Interviewer: The target is peptidase S16 from Shewanella, possibly a single domain: MKLSSIPLFPLPVCLMPEGQTELRIFEPRYQRLVREASVNQYGFGLCLYQAETQSMPGAGCLADIVDFEQLEDGLLGIVIRGRQRFTLNRFIIEDDGLKRGDISLLNNWHAESVSPDEQHITQQLQTLHQQHSLYEHYAVERYQDIAWVCQRWLEILPIDIAAKHQLMLQEDHQMLLSLLKQLID

The starting minibinder is: WGKEDRIPVIRFKAKDEGSKFFNTMIPISLKILRKLEPDKEFEAEIFIDPKDPDFVILDFYAKK

The predicted pose of the binder on its target:
Amino acid sequence: MKLSSIPLFPLPVCLMPEGQTELRIFEPRYQRLVREASVNQYGFGLCLYQAETQSMPGAGCLADIVDFEQLEDGLLGIVIRGRQRFTLNRFIIEDDGLKRGDISLLNNWHAESVSPDEQHITQQLQTLHQQHSLYEHYAVERYQDIAWVCQRWLEILPIDIAAKHQLMLQEDHQMLLSLLKQLID
Amino acid sequence: WGKEDRIPVIRFKAKDEGSKFFNTMIPISLKILRKLEPDKEFEAEIFIDPKDPDFVILDFYAKK
Repeated sequence: MKLSSIPLFPLPVCLMPEGQTELRIFEPRYQRLVREASVNQYGFGLCLYQAETQSMPGAGCLADIVDFEQLEDGLLGIVIRGRQRFTLNRFIIEDDGLKRGDISLLNNWHAESVSPDEQHITQQLQTLHQQHSLYEHYAVERYQDIAWVCQRWLEILPIDIAAKHQLMLQEDHQMLLSLLKQLID
Repeated sequence: WGKEDRIPVIRFKAKDEGSKFFNTMIPISLKILRKLEPDKEFEAEIFIDPKDPDFVILDFYAKK
């Protein structure tokens, strides 16, 4: 349930379990993070970062590096996949600025079938995902899991970091699903 | 939400030609924002990330 000494990457975007995103790695501290995460069994912690307060509220997701890409300028790109949500208990800042923290893991949300009144939520997401190369290769079977669908929506909803933080910390998808039923026509 | 005038949503590679994605995502997002903040008017903006010109940011900002 608890892990210590996890390298942390603060970012103002949300990542949930099984979600994918891309990062560009140019700072030496984050090159070290990538090297470390490539050889350890935990990956690294992607932490929500709130720019207004210049702080991490404490919600995050463990991430695995699933692909590497040399970008056009010769810098390193990585594709990451969310593994498990966590709360950040404490962190230190190392000499090169890399944050390293102790985290408590949260149980992933349970899978649940899509109900008939939820079909428009899943179908709109799938249509959006087919329009972007990062998302178009999600397995088709995952769209039959409304909890997975909710998590993919949370990653792209136009809501502030405080709201994403609160929704990331829920024990299941029900609050987020209720919100999506109100927001998605 | 009212603390910052801008809501960053998604950061993409500029090459991924997110035009279809953005054209679909922008109306959906504006509709969502009207439900969440009916007293505010939002506009979409896509701009090159000043720290990384290979990426663009879609954000939304409240007008006046």

Where do they meet?

Designer: The binder's first helix and first strand lie against target L128, Q131, H132, Y135, I156, P158 and L183, with salt bridges to target E22, R24 and D185, among others. All structures and outcomes here are computed, and none is confirmed by experiment.

Interviewer: Consider E4D, at a binder loop residue near the like-charged target E52. Does it raise, lower or preserve predicted binding?

Designer: It preserves it. D4 has no steady target contact, and binder V9 loses its packing on target I156. Acid length seems unimportant here, and we keep the starting design.

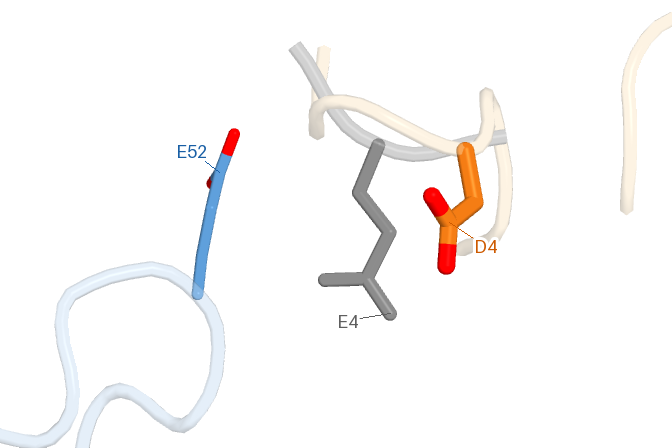
Binder swap E4D near target E52, with the old side chain gray, the new one orange and target residues blue. In every panel, a dashed line is a polar contact in that particular model; the text follows the consensus of the predictions, so the two can differ.

Interviewer: Binder F21, in the first helix, packs on target L128, Q131, H132 and Y135. Does F21P gain or lose affinity?

Designer: It loses predicted affinity, and no reliable pose emerges. Proline removes a broad aromatic surface and disrupts helical hydrogen bonding, and either could be responsible.

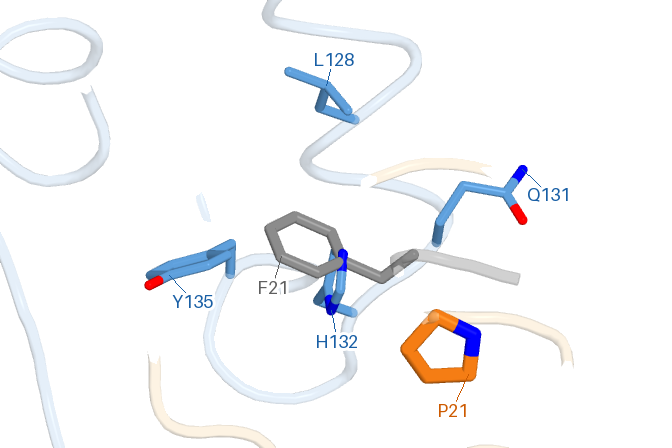
F21P with target L128, Q131, H132 and Y135.

Interviewer: Binder V9, in the first strand, rests against target I156 and P158. With V9F, would the complex be more or less stable?

Designer: Much less stable, the prediction says, with the binder's placement uncertain. The ring probably needs more room than this spot offers.

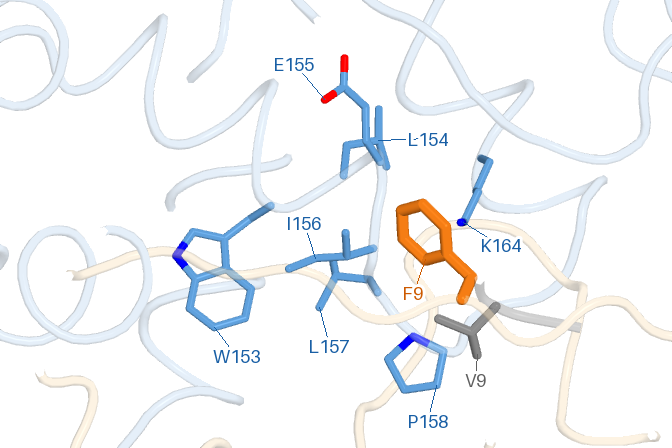
V9F laid onto the earlier pose, with target W153 through P158 and K164.

Interviewer: Binder F60, in the third strand, only grazes target P158. Does F60L compromise binding?

Designer: Yes, predicted binding drops, without a dependable pose. So slight a contact hardly explains that; the ring may support the binder's own core.

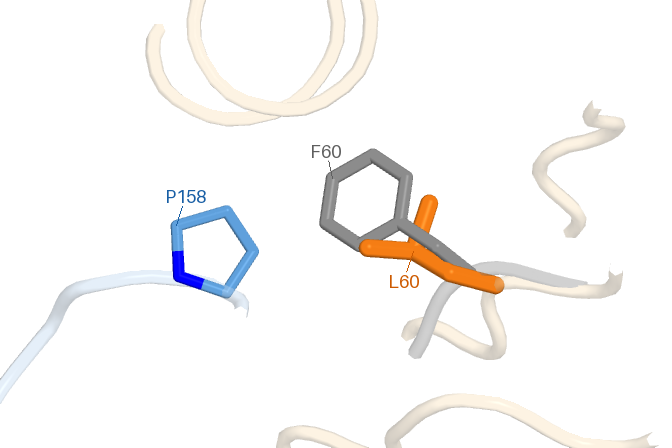
F60L beside target P158.

Interviewer: Consider K20D, where the binder's helix lysine lies against target Q131. What happens to binding?

Designer: It is predicted to fall, and the docking becomes uncertain. Aspartate is shorter, oppositely charged and less suited to a helix, so it may not replace that packing.

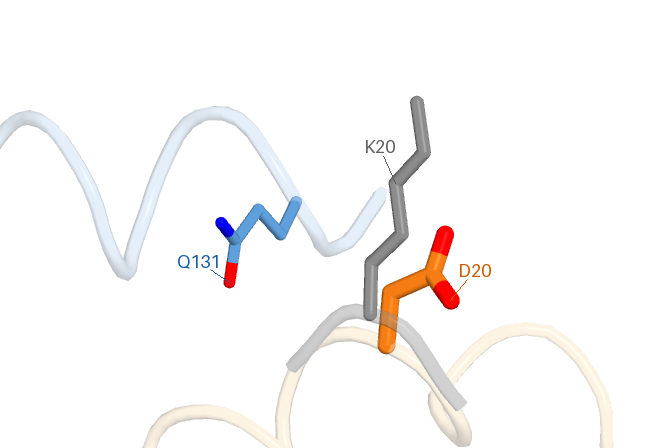
K20D beside target Q131.

Interviewer: Binder L33, in the same helix, packs on target P158. Explain whether L33W gains or loses affinity.

Designer: It loses a great deal of predicted affinity, with no trustworthy pose. The space beside P158 probably suits leucine's shape better than a bulky indole.

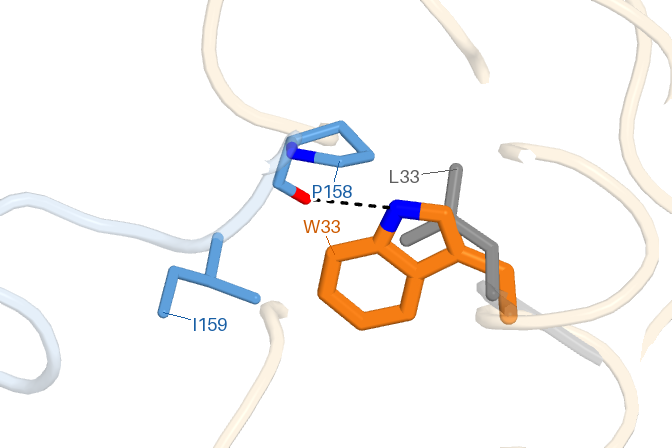
L33W with target P158 and I159.

Interviewer: Binder I10, in the first strand, touches target I156. Would I10Y make the complex more or less stable?

Designer: More stable, as modelled, so it becomes the running best. The pose shifts, and Y10 packs on target P158 and I159 and hydrogen-bonds to the P158 backbone. Binder F12 gains packing on target I156 and P158, while binder I7 and V9 lose some. A ring tipped with a hydroxyl seems to suit this mix of nonpolar side chains and exposed backbone.

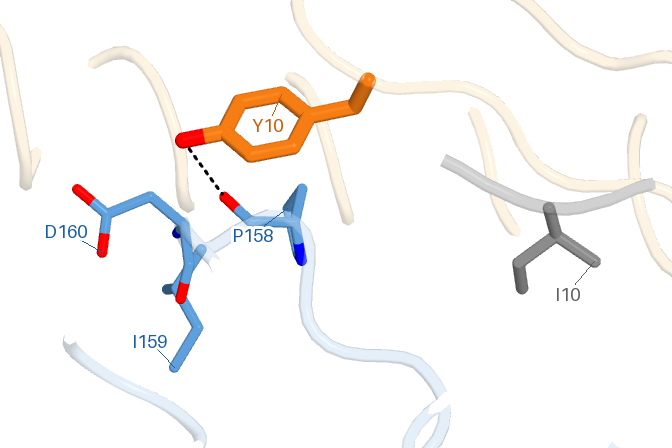
I10Y with target P158, I159 and D160, the old binder laid onto the new pose.

Interviewer: Binder P53, in a loop, just brushes target D73. Does P53G compromise binding relative to the running best?

Designer: Yes, severely in the prediction, and the pose is unresolved. Flexible glycine may loosen the loop that presents binder D52 and D54 to target R24.

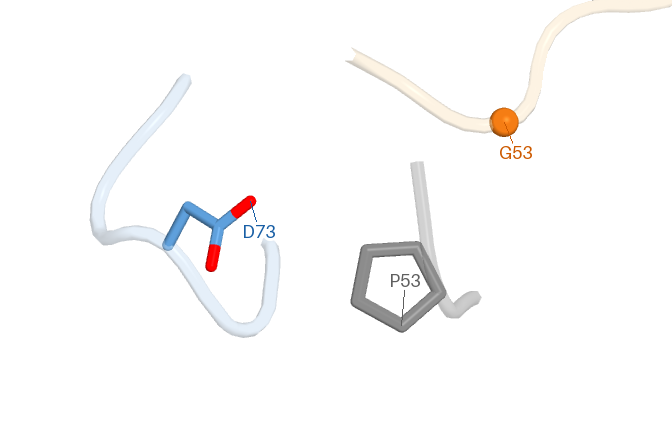
P53G laid onto the earlier pose, near target D73.

Interviewer: Consider L33I, again at the binder leucine on target P158. Is binding raised, lowered or preserved?

Designer: Sharply lowered, by prediction. I33 still touches P158, but the pose shifts and binder F12 comes off target I156 and P158. Together with tryptophan, this suggests that shape matters here beyond hydrophobicity.

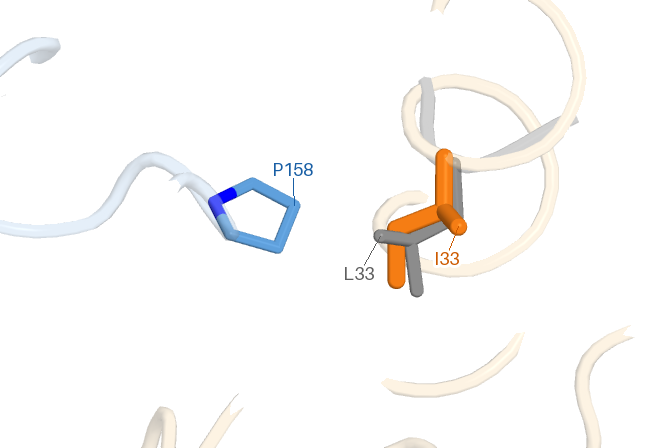
L33I against target P158.

Interviewer: Binder Y10 packs on target P158 and I159 and bonds to the P158 backbone. Does Y10W gain or lose affinity?

Designer: The predicted loss is large. W10 packs on target I156 instead, as isoleucine did, and the hydrogen bond disappears. Tyrosine's advantage therefore probably involves its hydroxyl and fit, beyond being aromatic.

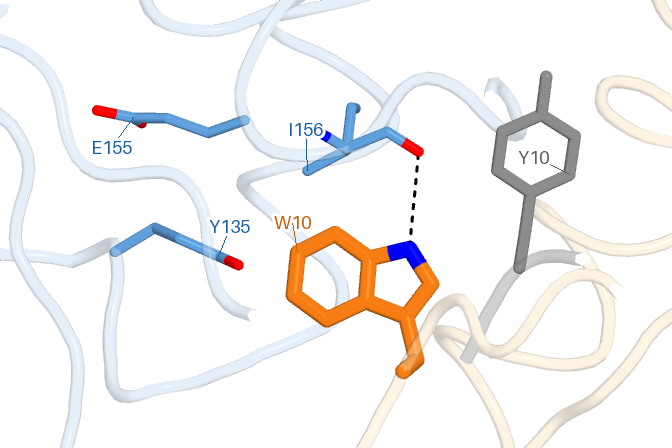
Y10W with target Y135, E155 and I156, the old binder laid onto the new pose.

Interviewer: In the running best, binder helix residue K31 only skims target D185. Would K31S make the complex more or less stable?

Designer: Far less stable in the model. S31 also skims D185, but the pose shifts and binder Y10 loses its packing on target P158 and I159. Losing charge attraction or helix stability might contribute, though the local contact explains little.

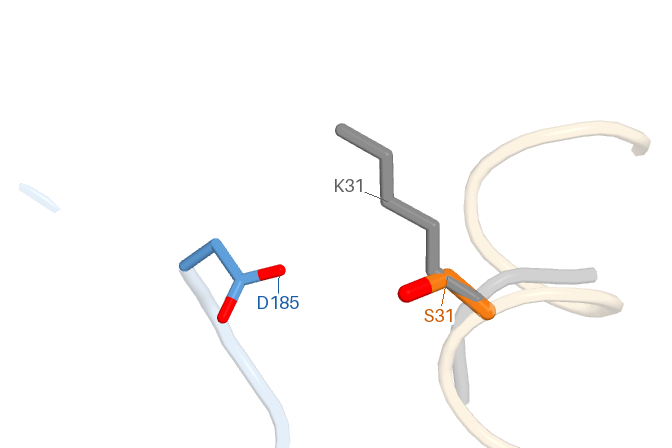
K31S near target D185.

Interviewer: Binder K13, in the first strand, starts out paired with target E22 and E69 but has no steady contact in the running best. Does K13R compromise binding?

Designer: No, it's a large predicted improvement, making I10Y/K13R the running best. R13 has no steady contact either. Elsewhere, hydrogen bonds form from binder Y10 to target K164, from the binder K15 backbone to target H132, and from binder E17 to the target S133 backbone, while some other contacts go. The benefit is presumably indirect.

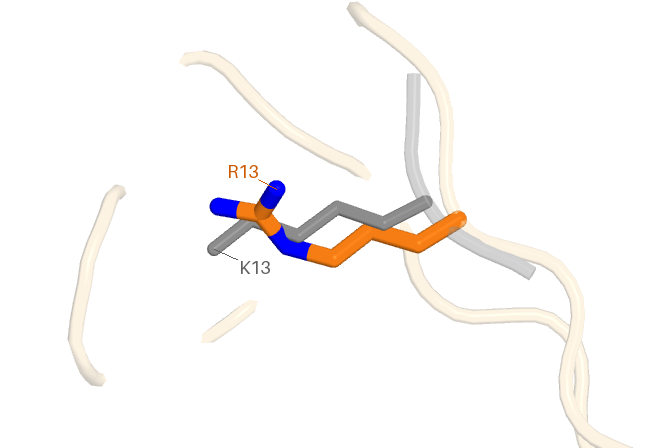
K13R, with no target residue close enough to draw.

Interviewer: Consider I46E, at a second-strand binder residue with no lasting target contact. How does binding respond?

Designer: It is predicted to drop steeply. E46 makes no steady contact, and binder K15 and E17 lose their hydrogen bonds to target H132 and the S133 backbone. A charge here may disturb the binder's own packing.

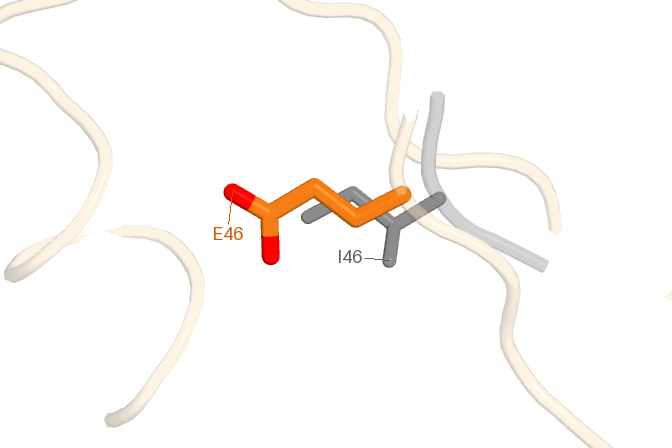
I46E, with no target residue within drawing range.

Interviewer: Binder D59, in the third strand, also lacks a steady target contact. Does D59N gain or lose affinity?

Designer: It loses heavily in predicted affinity. N59 makes no steady contact, binder D54 picks up target L71 and E72, and binder E17 stops packing on target S133. These changes don't explain so large a loss.

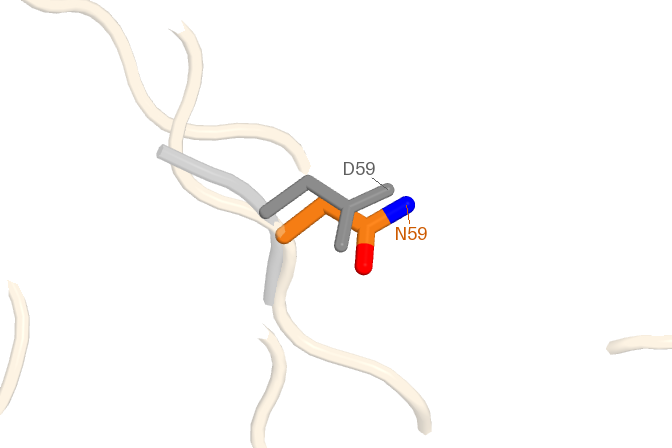
D59N, with no target residue near enough to show.

Interviewer: Binder loop residue D16 begins near target E22 and H132 but holds no steady contact now. Would D16N make the complex more or less stable?

Designer: More stable by prediction, and it is carried forward. N16 forms no steady contact either. Removing a charge may ease repulsion from the acidic patch around target E22, but the contacts don't establish that.

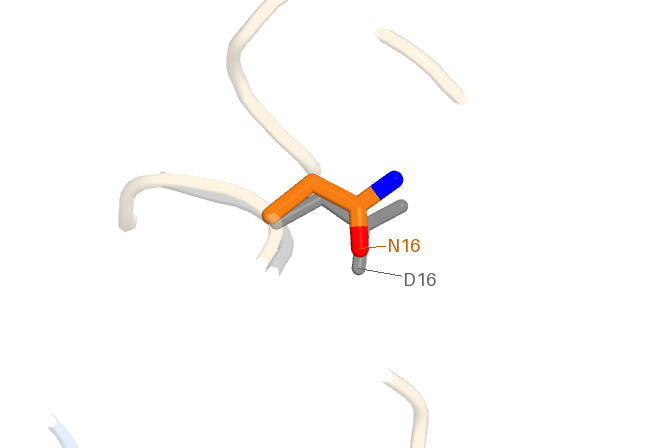
D16N, with no target residue close enough to appear.

Interviewer: Which design is best overall?

Designer: I10Y/K13R/D16N, with a confidently modelled interface and far better predicted binding than the start: WGKEDRIPVYRFRAKNEGSKFFNTMIPISLKILRKLEPDKEFEAEIFIDPKDPDFVILDFYAKK

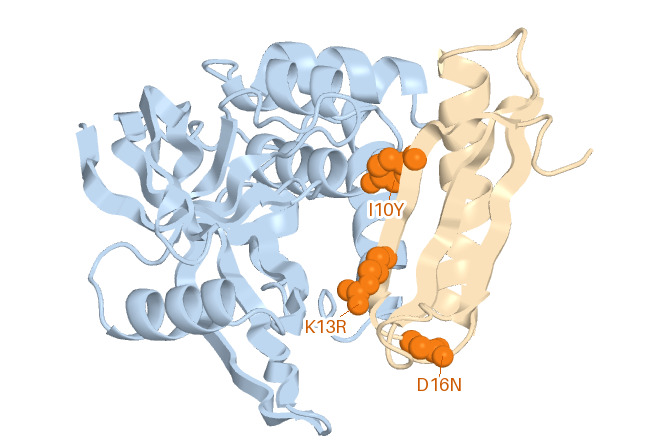
The final complex, target pale blue and binder pale orange, with side chains that differ from the start as orange spheres.

Interviewer: What does this target want from a binder?

Designer: The predictions favor a largely hydrophobic helix face: binder F21 and M25 around target L128, I28 on target W153, and I32, L33 and L36 across target P158 and L183. Position 10 favors tyrosine, which finally packs on target L157 and P158 and hydrogen-bonds to target K164 and the I156 and L157 backbone.

Polar contacts surround this. Binder E17 bonds to target S133, and binder T24 to target Q131. Binder K15 pairs with target E22 and E69, binder K31 and K35 with target D185, and binder D52 and D54 with target R24. Arginine at binder position 13 and asparagine at 16 are favored without steady contacts.

The predictions argue against extra bulk at binder position 9, tryptophan at 10, aspartate at 20, proline at 21, and reshaping L33. They also favor keeping binder K31, I46, P53, D59 and F60, since a residue with little or no target contact can still matter.